# Comparing antibody variants against a Dyadobacter DUF2158 protein

The starting design is an antibody Fv modelled against a DUF2158 domain-containing protein from Dyadobacter. All structures and effects on binding here are computed predictions, not laboratory measurements.

Target sequence: MDTLKFMKGDWVKEKGNDQLMQVDDYQIVETVVCPGGSASLPVTKRVFSGKVWCTWVNENKAVITQPFWEDDLEPASYRQESVRAYPSLNHTH

Starting design: VH: QVQLVQSGAEVKKPGSSVKVSCKASGGTAIVAWDHWVRQAPGQGLEYLGYIRSEIGYINYNEKFKGRVTITADKSTSTAYMELSSLRSEDTAVYYCAREELVIGLDYYDYWGQGTMVTVSS VL: DVVMTQSPLSLPVTLGQPASISCRSSQSLLHRNGQNALYWFQQRPGQSPRRLIYKASNRDSGVPDRFSGSGSGTDFTLKISRVEAEDVGVYYCMQDLGKPPTFGQGTKLEIK

Numbering runs sequentially along each chain. Antibody residues are marked VH or VL, and unmarked residues belong to the target.

VH sits against the target's strands. VH Arg52 forms a salt bridge with Asp24, VH Trp33 and VH Tyr50 hydrogen-bond to Asp25, and VH Glu99 pairs with Lys8. VL uses CDR-L1 to hold the loop from Leu4 to Met7. Each trial is compared with the template, the best design so far.

## CDR-H3 and the neighboring VH loops

Trial 1, VH G104H, leaves predicted affinity about level. Glycine only grazes Trp11 and Tyr78, whereas the histidine ring rests against both. The added contact brings no clear benefit, so the template stays.

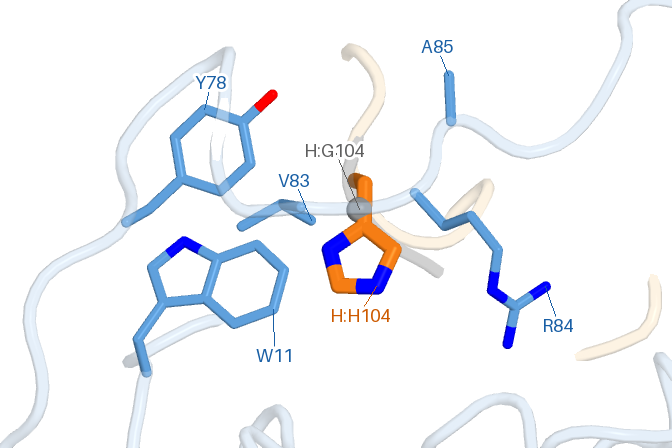
VH G104H near target Trp11 and Tyr78, with the old side chain gray, the new one orange and target residues blue. Each close-up shows one of several predicted models, with close polar atoms joined by dashes; the text goes by what most predictions agree on, which may be fewer bonds.

Trial 2 combines VH N59E, G104L and D106E, and the predicted effect is neutral. VH Glu59 turns a hydrogen bond with Arg46 into a salt bridge, VH Leu104 only brushes Tyr78, and VH position 106 still has no lasting contact. The antibody shifts, gaining contacts elsewhere but losing the VH Ile58 backbone bond to Arg46. Gains and losses may cancel, and none of the edits is kept.

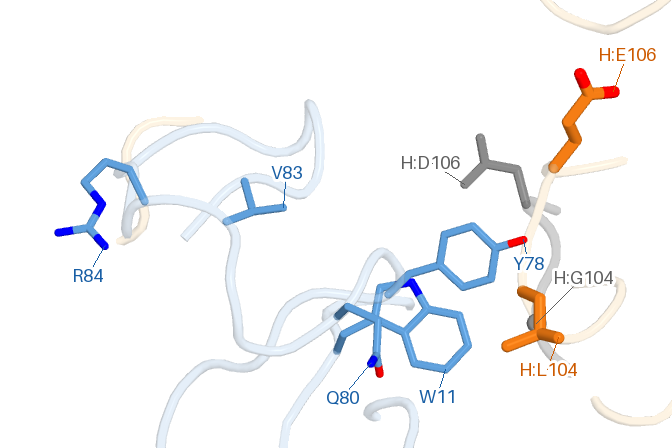
VH G104L and D106E near target Trp11, Tyr78 and Gln80.

In trial 3, VH Y107E is predicted to be harmless. Tyrosine lies against Lys8 and Gly9 and hydrogen-bonds to their backbone. Glutamate instead meets Pro87 and Ser88 in a shifted pose, which may compensate. The template keeps tyrosine.

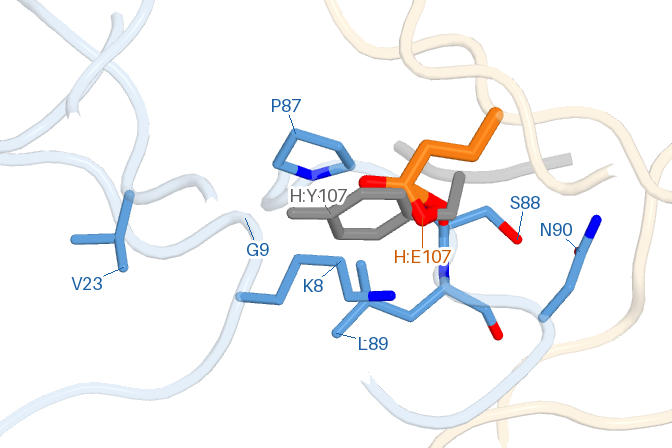
VH Y107E with target Lys8, Gly9, Pro87 and Ser88.

Trial 4 joins VH W33K, L101Q and G104M, and comes out behind in the prediction. In the template, VH Trp33 touches Lys8 and Asp24 and bonds to Asp25, VH Leu101 rests on Gln22, and VH Gly104 makes little contact. The variant cannot be placed reliably, so its contacts are unknown. Replacing a broad ring with a positive charge near Lys8 is a plausible cost, but no single edit can be blamed.

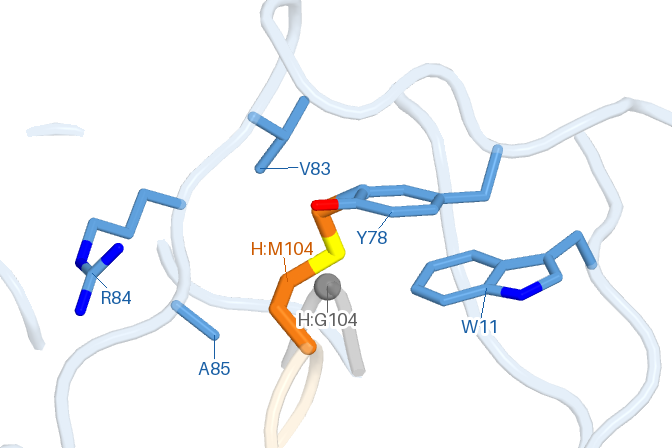
VH G104M near target Trp11, Tyr78 and Val83.

With VH R52A in trial 5, predicted affinity falls. Alanine has neither the reach nor the charge to replace arginine's salt bridge with Asp24. That loss is the likely cause, although the new pose is too uncertain to inspect.

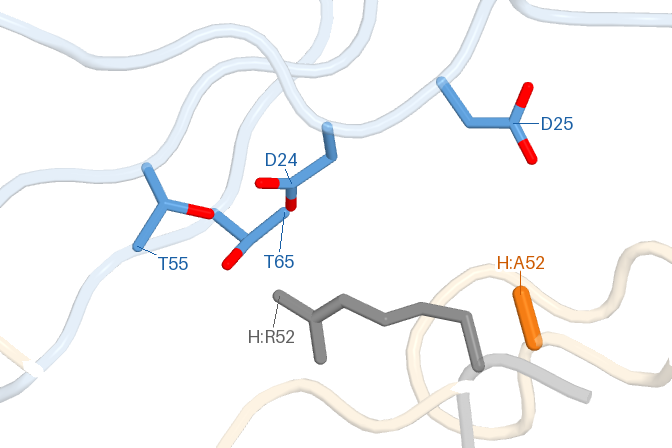
VH R52A near target Asp24, Asp25, Thr55 and Thr65.

## VL and the target's N-terminal loop

Trial 6 tests VL A37N, and the predicted effect is negative. Alanine sits just within reach of Met7. A larger, polar asparagine may fit poorly there, but no dependable pose is available to confirm this.

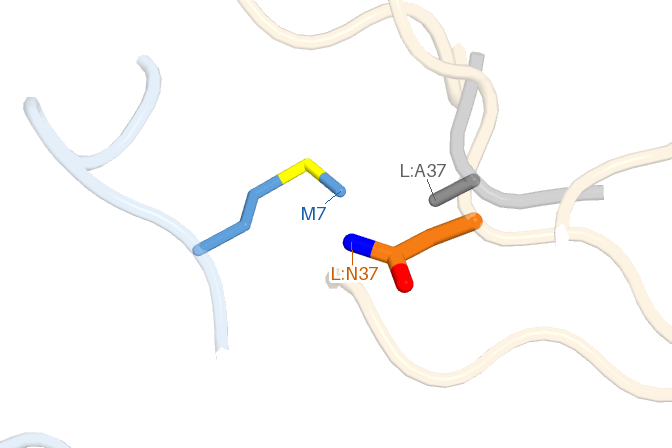
VL A37N beside target Met7.

VL Y39F, in trial 7, comes out about even in the prediction and is not kept. Without the hydroxyl, the pose moves and a faint contact with Met7 fades, suggesting that this contact contributes little.

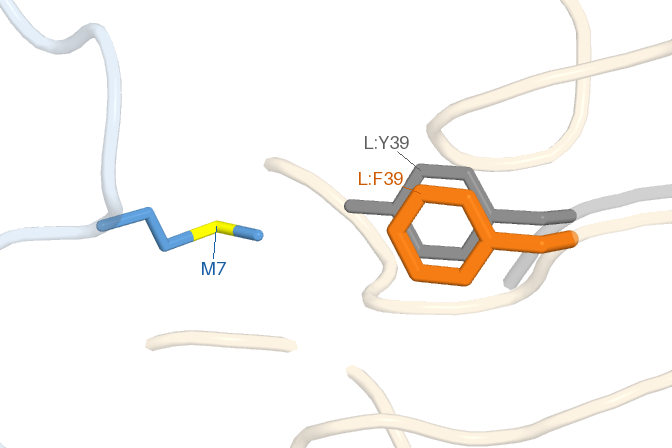
VL Y39F beside target Met7.

Trial 8, VL L97Y, is predicted to be helpful. Leucine has no stable partner on the target, while tyrosine lies against Leu4 and hydrogen-bonds to its backbone. A ring tipped with a hydroxyl seems well suited to a loop offering both a nonpolar side chain and free backbone groups. As the pose adjusts, VL His31 and VL Arg32 gain contacts with Leu4, though VH Ile58 loses its bond to Arg46. This variant becomes the template.

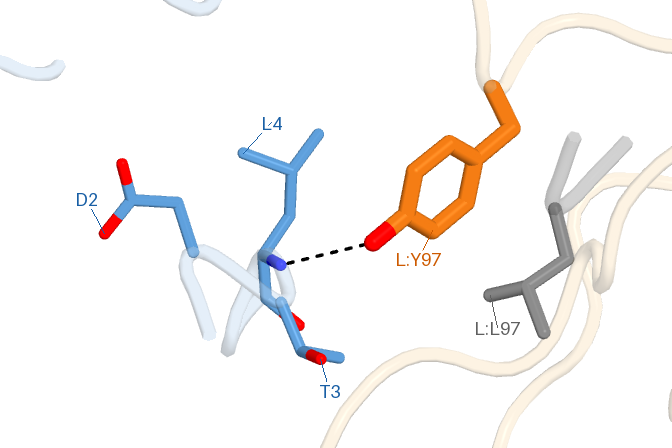
VL L97Y with target Asp2, Thr3 and Leu4.

## CDR-L1, CDR-H1 and CDR-H3 at the target's two ends

Trial 9 combines VH I103L with VL R32G and N33M, and predicted affinity rises. VH position 103 exchanges a glancing contact with Gln22 for packing against Tyr86. VL Gly32 gives up arginine's contacts with Thr3 and its salt bridge to Glu70, but bonds backbone to backbone with Leu4 and Lys5. VL Met33 loses asparagine's hydrogen bond to Asp10, keeps hold of Lys5, and adds nonpolar contact with Phe6 and Pro75.

Backbone pairing and hydrophobic packing may outweigh the lost polar contacts, though the edits cannot be credited separately. All three enter the template.

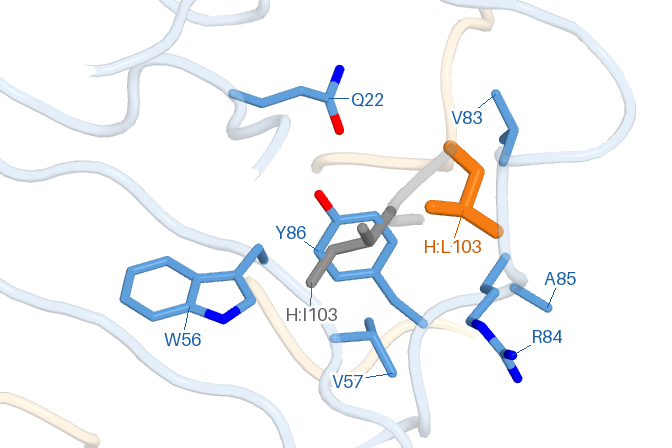
VH I103L near target Gln22, Val57 and Tyr86.

Trial 10, VH I30L, makes little predicted difference. Isoleucine touches Val63 and Pro87, and its isomer leucine retains only Val63. Elsewhere, VL Lys55 gains a salt bridge to Asp10 and VL Lys99 leaves Ile28. The template is unchanged.

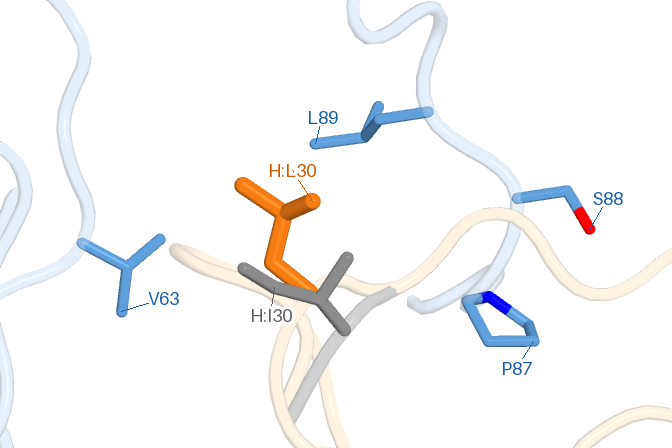
VH I30L near target Val63 and Pro87.

In trial 11, VH I30T is also predicted to be harmless. The smaller, more polar threonine likewise holds Val63 without Pro87, so the Pro87 contact appears dispensable. Isoleucine stays.

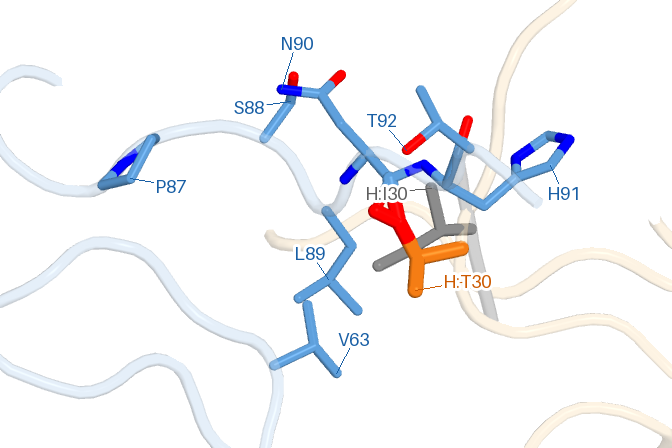
VH I30T near target Val63, Pro87 and Leu89.

With VH L103F in trial 12, predicted affinity holds steady. Phenylalanine keeps leucine's contact with Tyr86 and extends to Gln22, Thr55 and Val57. Covering more surface is not automatically an advantage, and the template retains leucine.

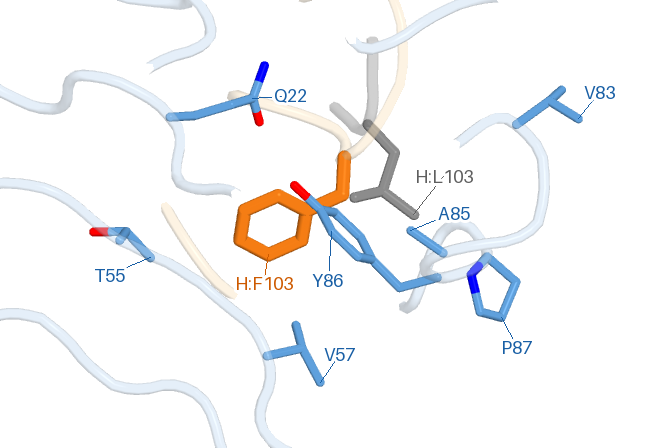
VH L103F among target Gln22, Thr55, Val57 and Tyr86.

Trial 13, VL N36G, is expected to give a weaker binder. Both residues only skim Met7, but nearby VL Gln35 loses its hydrogen bond to Asp10 and VL Met33 its packing against Lys5. VL Lys55 gains a salt bridge to Asp10, apparently too little to compensate. Asparagine may support a loop shape that flexible glycine does not.

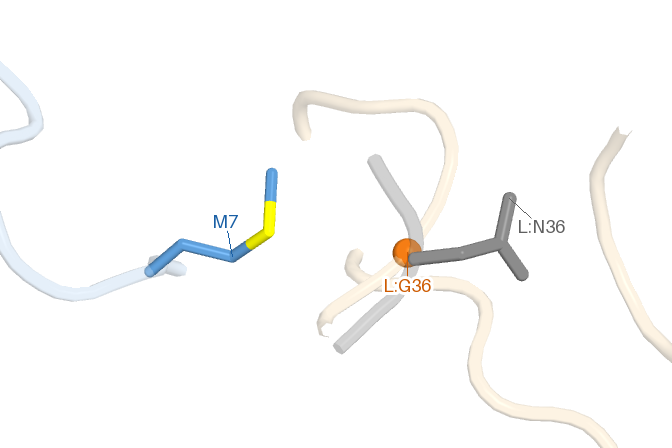
VL N36G beside target Met7.

Trial 14, VH A32Y, comes out ahead in the prediction and becomes the template. Neither alanine nor tyrosine touches the target consistently, and the only contact change is that VL Met33 stops packing against Lys5. The contacts do not explain this gain.

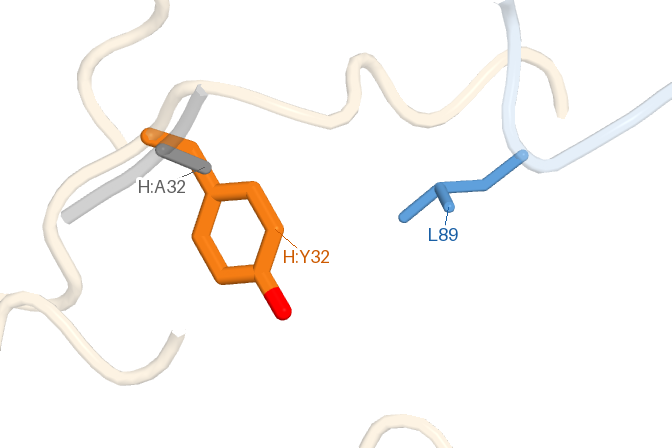
VH A32Y with target Leu89.

## CDR-H2 and CDR-L2

For VH I55M in trial 15, the predicted effect is negative. Methionine still meets Trp53 and Thr65, and VH Arg52 gains contacts with Thr55 and Thr65. However, VH Trp33 loses its hydrogen bond to Asp25, while VH Tyr57 loses its packing on Asp25 and its bond to the Tyr26 backbone. The stiffer, branched isoleucine may keep this network better aligned, and it is retained.

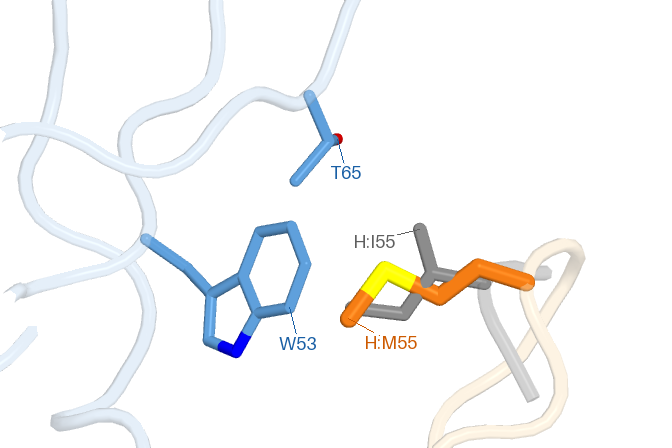
VH I55M against target Trp53 and Thr65.

In trial 16, VL K55L makes predicted affinity fall sharply. Lysine lies along Met7 and hydrogen-bonds to the Lys8 backbone, whereas leucine cannot form that bond and hardly reaches Met7. VL Gln35 also loses its bond to Asp10 and VH Leu101 leaves Gln22, although VL Asp96 gains a salt bridge to Lys8. The site seems to need both lysine's length and its polar tip.

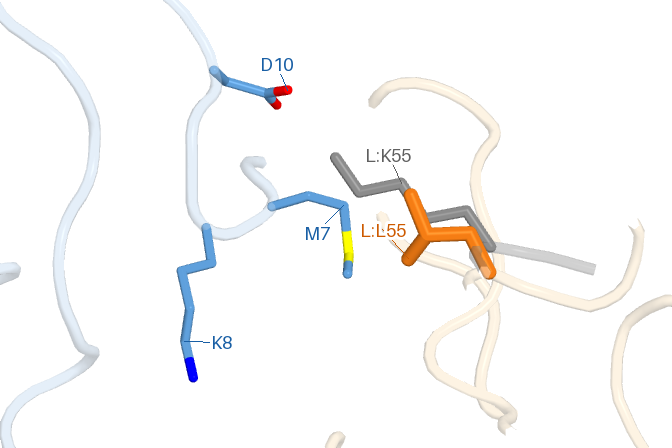
VL K55L with target Met7, Lys8 and Asp10.

## What this target wants from a binder

The best design is the trial 14 variant, carrying VH A32Y and I103L with VL R32G, N33M and L97Y. It comes out far ahead of the start in the prediction, and its interface is modelled with moderate confidence.

Final design: VH: QVQLVQSGAEVKKPGSSVKVSCKASGGTAIVYWDHWVRQAPGQGLEYLGYIRSEIGYINYNEKFKGRVTITADKSTSTAYMELSSLRSEDTAVYYCAREELVLGLDYYDYWGQGTMVTVSS VL: DVVMTQSPLSLPVTLGQPASISCRSSQSLLHGMGQNALYWFQQRPGQSPRRLIYKASNRDSGVPDRFSGSGSGTDFTLKISRVEAEDVGVYYCMQDYGKPPTFGQGTKLEIK

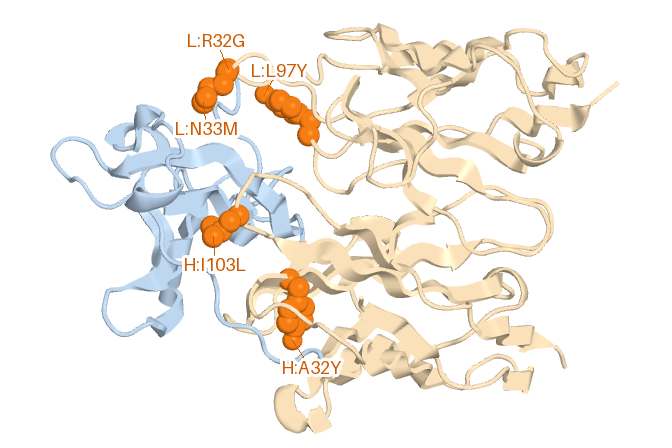
The final complex, with the target pale blue, the binder pale orange and side chains that differ from the start as orange spheres.

On the target's strands, the predictions favor complementary charges surrounded by aromatic hydrogen-bond donors. VH Arg52 faces Asp24, VH Glu99 faces Lys8, and VH Trp33, VH Tyr50 and VH Tyr57 gather around Asp25. Beside them, branched VH Ile55 suits Trp53 and Thr65.

Along the N-terminal stretch, they favor VL Tyr97 on Leu4 and the long, hydrogen-bonding VL Lys55 across Met7 and Lys8. Backbone-pairing VL Gly32, hydrophobic VL Met33 and VH Leu103 on Tyr86 are favored as a set. VH Tyr32 is preferred without an evident contact.

The predictions argue against removing the VH Arg52 or VL Lys55 charge, and against methionine at VH 55, glycine at VL 36 or asparagine at VL 37. VH positions 30 and 107 tolerate the replacements tried, while larger rings at VH 103 or 104 add contact without a predicted gain.